Biochemist: The target is a lipase from Leptospira: MSSNSASVPKAGRILTFWNILFFLFISCAGKEEGQRGLSALLPLTGPLLRVGIIGDSLSQRSDGFGLREKLGNRFTVTDYSVSGRDVPGWTIEIGTALTGEQDLWIVELGTNDVSGYPIERFPDNYEFLLNEIRSKSNGIVMPTVLPPTIQTGYREKILLINPYLRSLGSRYPIADMETVFLQTENSIPLYPQTDPIHPNPVGYDLMGTVYADSIRTLFIH

The starting minibinder is: MSEEEEEEYNRKREDILLQIMLFYIFNPGKYGAIAEALVEYFKSLPPKSQARVLKRLGEELAK

Computed backbone of the complex, before any changes:
Amino acid sequence: MSSNSASVPKAGRILTFWNILFFLFISCAGKEEGQRGLSALLPLTGPLLRVGIIGDSLSQRSDGFGLREKLGNRFTVTDYSVSGRDVPGWTIEIGTALTGEQDLWIVELGTNDVSGYPIERFPDNYEFLLNEIRSKSNGIVMPTVLPPTIQTGYREKILLINPYLRSLGSRYPIADMETVFLQTENSIPLYPQTDPIHPNPVGYDLMGTVYADSIRTLFIH
Amino acid sequence: MSEEEEEEYNRKREDILLQIMLFYIFNPGKYGAIAEALVEYFKSLPPKSQARVLKRLGEELAK
């Protein structure tokens, strides 16, 4: 196998390319260039899986639901989320996320939609976005059944669209936040008193746990 | 993609865009951050679709 791409050797070293791997690496840059080089050798015994998040303020405020730590170093997590963006807004902007290759796309959207347009349009808008992601990416799509808020008006509409989102489970692996939130909310507060739309850290941890469990079940056997 | 599949796809894109444009006009704080993307999305449509979107927008605003 020809390991070298083309870098001019200096002092007998050779640099290389793709999964590169070349060899590497390299005790350089504090051995860390390492850092990717040695790490890359470790995953050669198991897959490195890439998770992308297409979401809103829930993902953004929670730093991707803590998934990087929950999934560990066999996974990468890239959070493309934008606060306030709803499904039609993501449809307009989907190309910005899809420049990255991901093995799984978490879609965490809908909370902003319930205040944005007549909610009976949500299923059609959501289906169109999912089809756009599927036509432009090879990653598995994982829709989210939403955590209900405690904000009057929002909660009722989220509970109205969640049956549709759950029905996607016949076609997609789904992550169901509503079930866990309803089971937990009477025992432990999941929202701050001052913000009835965005979960507190316990609520975000529940979301991250549901996602991590779903992802592990899907990819690790 | 067949010409029929492409036309159906573009009709769906027209509907999405019209929905956002109508909502943007009445709720500019909600979609103002994506205004440049709206223009680029409109420009990505075939001329026939562009014309239909503008006609439908005018009909809705005249109500």

Structural biologist: Every structure here is modelled, and every effect on binding comes from a computed score rather than an experiment.

Biochemist: What does G32->S/I34->S do in the binder's loop?

Structural biologist: Predicted affinity is much higher. G32 has no stable contact, whereas S32 hydrogen bonds to target D86, to the backbone of target G89 and, through its own backbone, to target R85. I34 only rests against target E93, while S34 hydrogen bonds to it. Binder A33 also settles against target G89, I92 and E93. Small hydroxyl groups seem to suit this charged patch. This mutant becomes the template, the design on which further replacements are made.

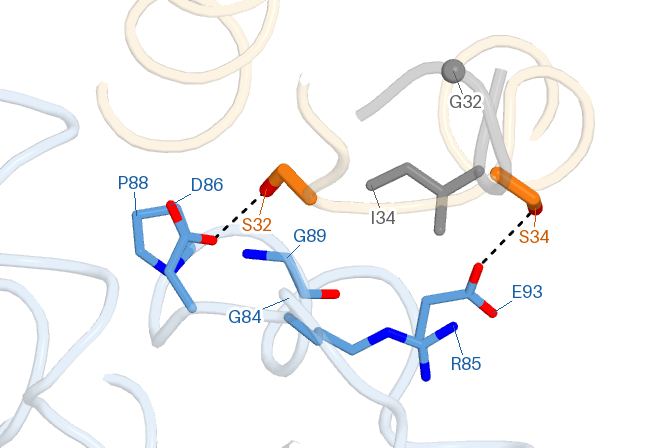
G32->S/I34->S near target R85, D86, G89 and E93, with the old binder overlaid on the new pose, old side chains gray, new ones orange and target residues blue. Each close-up shows one of several predicted models, with close polar atoms joined by dashes; the text goes by what most predictions agree on, which may be fewer bonds.

Biochemist: And Y9->H/L38->V, in the first and second helices?

Structural biologist: The score is essentially unchanged, and the template stays. H9 keeps tyrosine's hydrogen bond to target E132 and its contact with target F128, but no longer packs against E132. The shorter V38 hardly reaches target I92, which leucine lies against. Together, these modest trims appear tolerable.

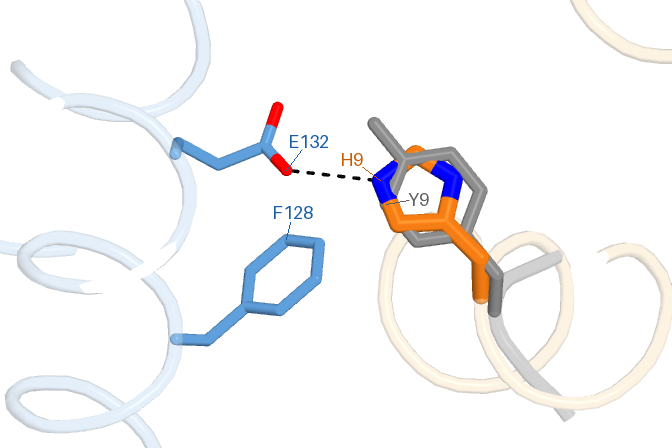
Y9->H beside target F128 and E132.

Biochemist: How about A37->E/Y41->L in the second helix?

Structural biologist: That mutant is far inferior by the score. In the template both residues lie against target I92, and A37 also meets target E93. The mutant cannot be placed reliably, so I can only infer a cause: glutamate may repel E93, or leucine may cover I92 less well than the ring.

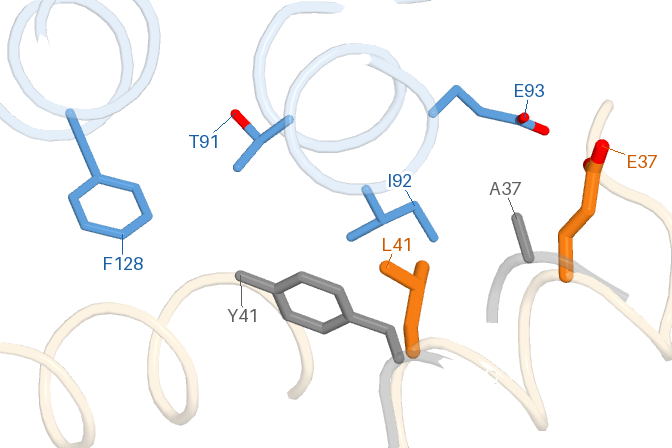
A37->E/Y41->L overlaid on the template's pose, near target T91, I92, E93 and F128.

Biochemist: What happens with K12->E alone, in the first helix?

Structural biologist: Predicted affinity is much lower. Glutamate still leans on target F128, as lysine does, but binder A33 loses target G89 and binder A37 loses target I92. Reversing the charge near acidic target residues such as E132 is a plausible cause.

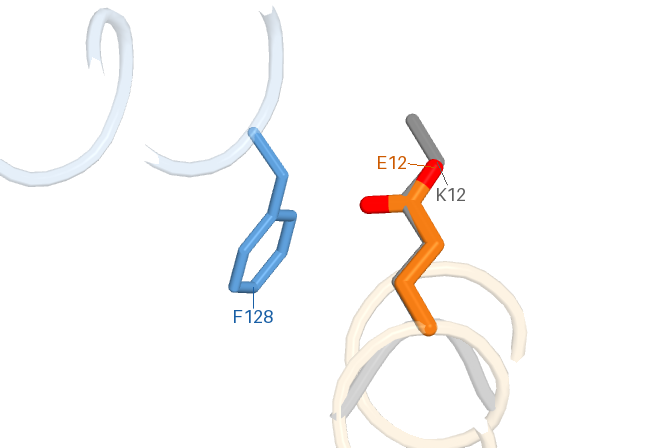
K12->E beside target F128.

Biochemist: And K12->I/A33->L/Y41->W?

Structural biologist: By the score it is far inferior, and its pose is uncertain. The template's K12 touches target F128, Y41 touches target I92, and A33 nestles among target G89, I92 and E93. Leucine could overcrowd that niche, though the lost charge or the bulky tryptophan could matter as much.

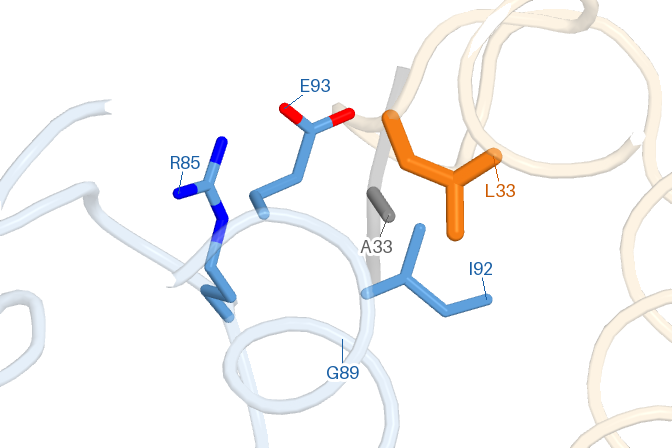
A33->L among target R85, G89, I92 and E93.

Biochemist: What about Y9->H/Y31->F/L38->D?

Structural biologist: Predicted affinity is far lower, with no dependable model of the complex. Binder loop residue Y31 hydrogen bonds to target R85 through a hydroxyl that phenylalanine lacks, and aspartate would put a charge against hydrophobic target I92. Since H9 is tolerated in the earlier pairing, I suspect these other replacements.

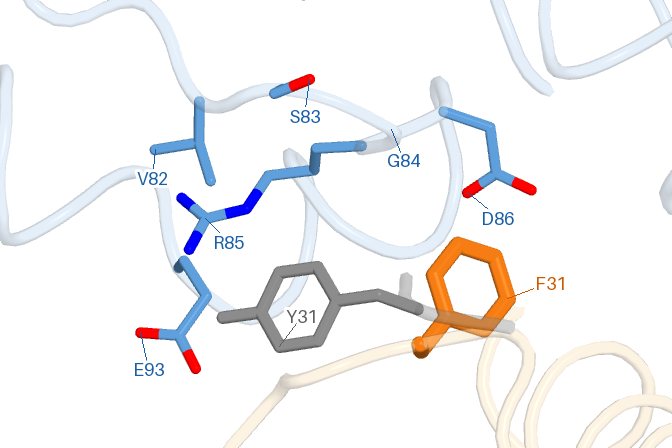
Y31->F near target S83, G84, R85 and D86.

Biochemist: How does I20->G/F23->H/K30->Q fare?

Structural biologist: It is superior by the score and becomes the template. In the first helix, G20 gives up isoleucine's packing against target P88 and only grazes target I92, while H23 trades phenylalanine's contact with target G116 for a faint one with target D86. In the loop, Q30 drops lysine's marginal contact with target S115. Binder A33 and A37 lose some packing too. However, binder I16 now reaches I92, binder Q19 meets P88, and binder S32 bonds to the backbone of D86. Less bulk may let these neighbours seat better, but no single replacement can be credited.

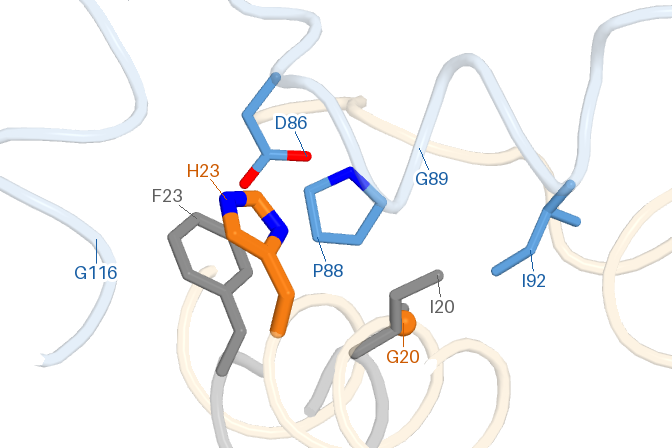
I20->G/F23->H near target D86, P88, I92 and G116.

Biochemist: What if S34->I restores the original loop residue?

Structural biologist: Predicted affinity is much lower. Isoleucine touches target E93 without serine's hydrogen bonds, and binder S32 loses its bonds to target R85 and D86 as well. This isolates the value of S34 and suggests that it holds the surrounding loop in position.

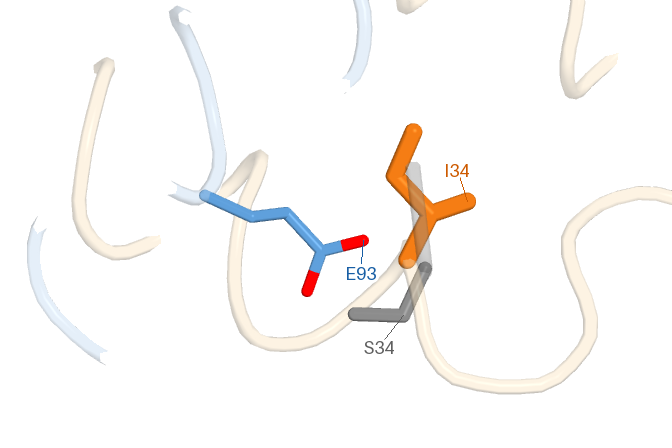
S34->I beside target E93.

Biochemist: And Q19->R in the first helix?

Structural biologist: This one is inferior by the score. Glutamine rests on target P88, whereas arginine lies against target R121. That brings positive charges together, and their repulsion probably accounts for the loss.

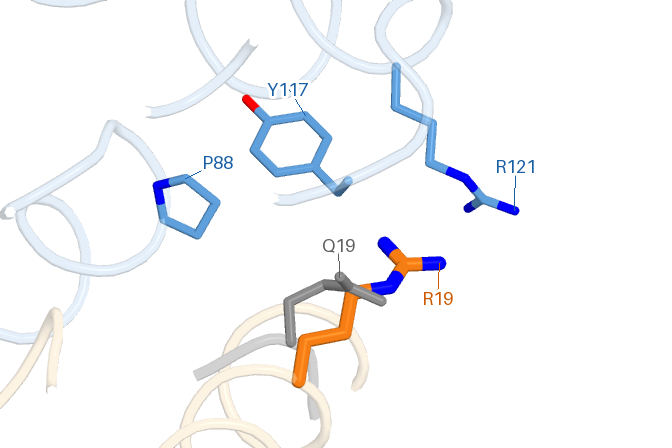
Q19->R near target P88, Y117 and R121.

Biochemist: What comes of R13->L/H23->A/L38->F?

Structural biologist: Much lower predicted affinity, and no trustworthy pose. In the template, R13 lies against target F128, L38 meets target I92, and H23 only brushes target D86. Losing arginine's reach and charge, or forcing a ring against I92, might be responsible.

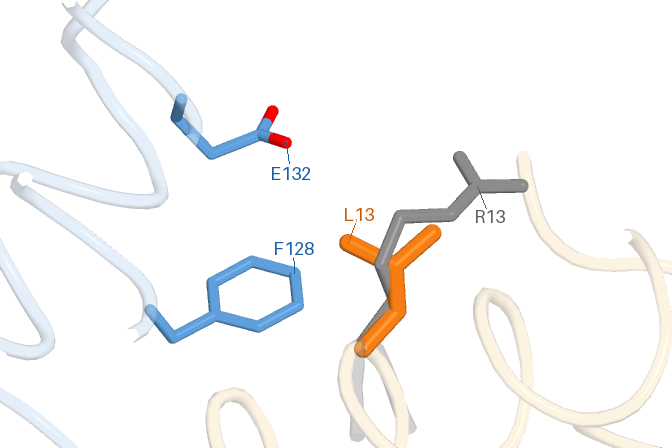
R13->L beside target F128 and E132.

Biochemist: And K12->E/A37->V?

Structural biologist: The mutant is far inferior by the score. K12 normally contacts target F128 and A37 contacts target E93, but the new arrangement is unresolved. K12->E is already costly alone on the earlier template, so this says little about valine.

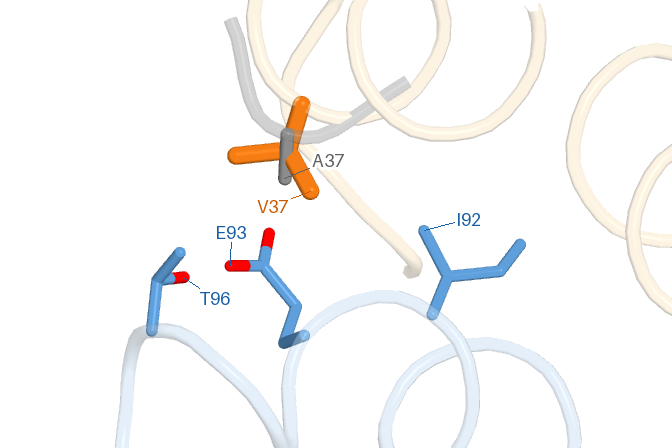
A37->V near target I92, E93 and T96.

Biochemist: How does I16->L/S32->H/L38->I compare with the template?

Structural biologist: Its predicted affinity is much lower. In the first helix, I16 fits among target P88, T91, I92, N125 and F128, and leucine loses touch with I92 and N125. H32 keeps hydrogen bonds to target R85 and D86 but lacks serine's bond to the D86 backbone. I38 only skims I92, where leucine packs. Leucine and isoleucine are the same size, so branching may matter here, though histidine could share the blame.

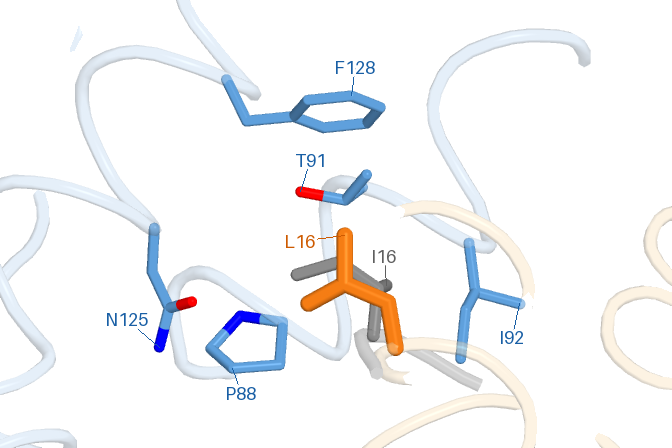
I16->L among target P88, T91, I92, N125 and F128.

Biochemist: What do the adjacent aromatics of K12->Y/R13->Y do?

Structural biologist: They leave predicted affinity far lower. Lysine and arginine both pack against target F128, and their flexible chains carry positive charge near target D124, E127 and E132. Rigid, neutral rings may suit that setting poorly, although there is no reliable pose to confirm it.

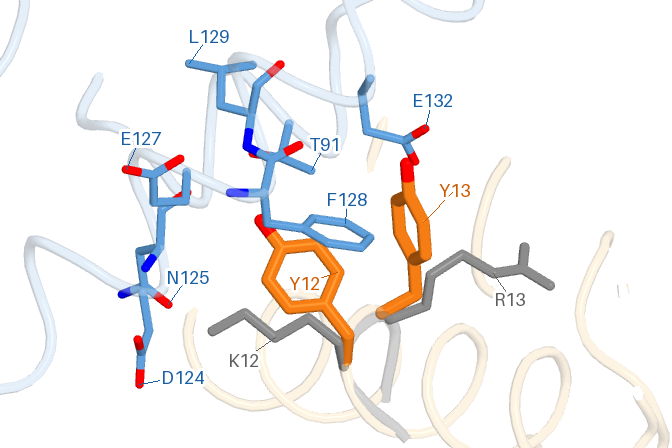
K12->Y/R13->Y overlaid on the template's pose, near target D124, E127, F128 and E132.

Biochemist: And L38->A by itself?

Structural biologist: Far inferior by the score. Alanine scarcely reaches target I92, and binder S32 loses its bond to the backbone of target D86, although binder A33 regains target E93. Leucine may brace the second helix and the nearby loop. Valine also makes little contact yet is tolerated alongside H9 on an earlier template, so the lost packing is only a partial explanation.

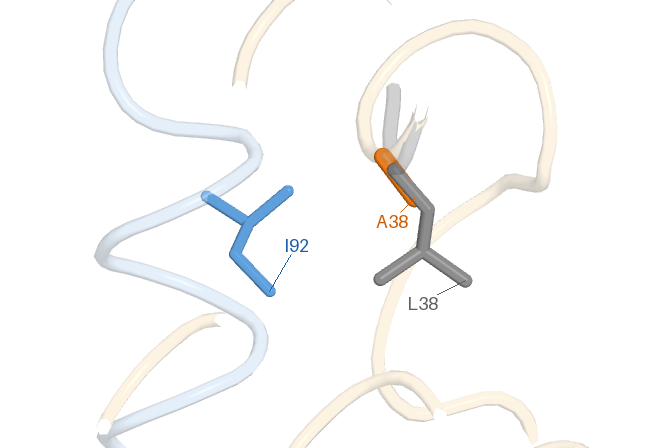
L38->A beside target I92.

Biochemist: What is the effect of I16->H/S32->Q/A37->H?

Structural biologist: Predicted affinity is much lower. H16 retains target T91 and F128 but loses target P88, I92 and N125. Q32 lies against target R85 and makes backbone-directed bonds to target G84 and D86, but lacks serine's bond to the D86 side chain. H37 adds a hydrogen bond to target E93, which alanine only touches. The new polar contacts apparently fail to offset the losses, though the replacements cannot be judged separately.

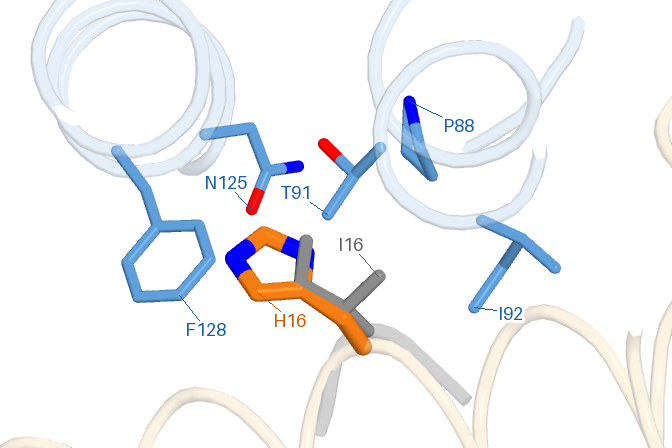
I16->H among target P88, T91, I92, N125 and F128.

Biochemist: What about Y31->P in the loop?

Structural biologist: This mutant is superior by the score and becomes the template. By this stage Y31 only brushes target S83, G84 and R85, and proline has no consistent target contact, so contacts do not explain the gain. Proline restricts the backbone and may steady the loop that presents S32 and S34.

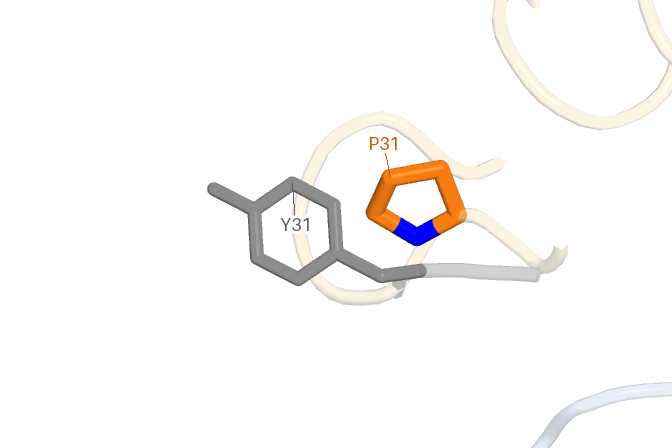
Y31->P, with no target residue close enough to be drawn.

Biochemist: Which design is best overall?

Structural biologist: That mutant, which carries I20->G/F23->H/K30->Q/Y31->P/G32->S/I34->S. Its predicted affinity is far higher than the starting design's, and its interface is modelled with confidence.

Its sequence is: MSEEEEEEYNRKREDILLQGMLHYIFNPGQPSASAEALVEYFKSLPPKSQARVLKRLGEELAK

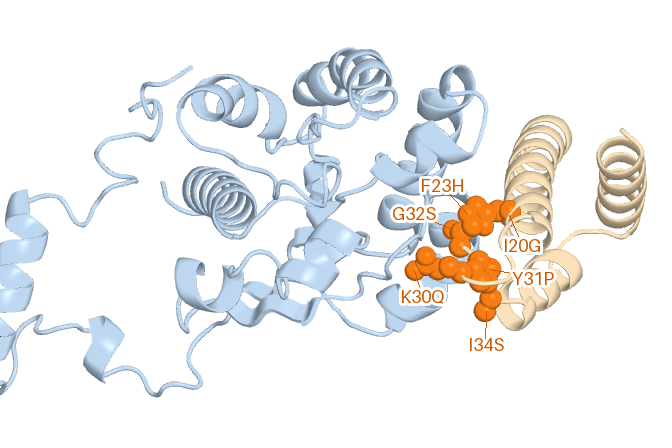
The whole final complex, with the target pale blue, the binder pale orange and side chains that differ from the start as orange spheres.

Biochemist: So what does this target want from a binder?

Structural biologist: The predictions favor a compact polar loop beside closely fitted hydrophobic packing. In the binder's loop, serines at 32 and 34 hydrogen bond to target R85, D86 and E93, with a small alanine between them and proline at 31. Binder Q30 also reaches the backbone of target S83 in the final model.

In the first helix, they favor isoleucine at 16, spanning the surface from target P88 to F128, and neutral glutamine at 19, which meets target P88 and N125. Long, positive side chains at 12 and 13 lie against F128, as does a hydrogen-bonding ring at 9 that reaches target E132. In the second helix, alanine at 37 fits beside target E93, while leucine at 38 and tyrosine at 41 cover target I92. Large hydrophobic residues at 20 and 23 appear dispensable.

Single replacements argue against glutamate at 12, arginine at 19, isoleucine at 34 and alanine at 38. Extra bulk at 32, 33 or 37, and acidic residues facing target I92 and E93, also look unfavorable, though that evidence comes only from combined replacements.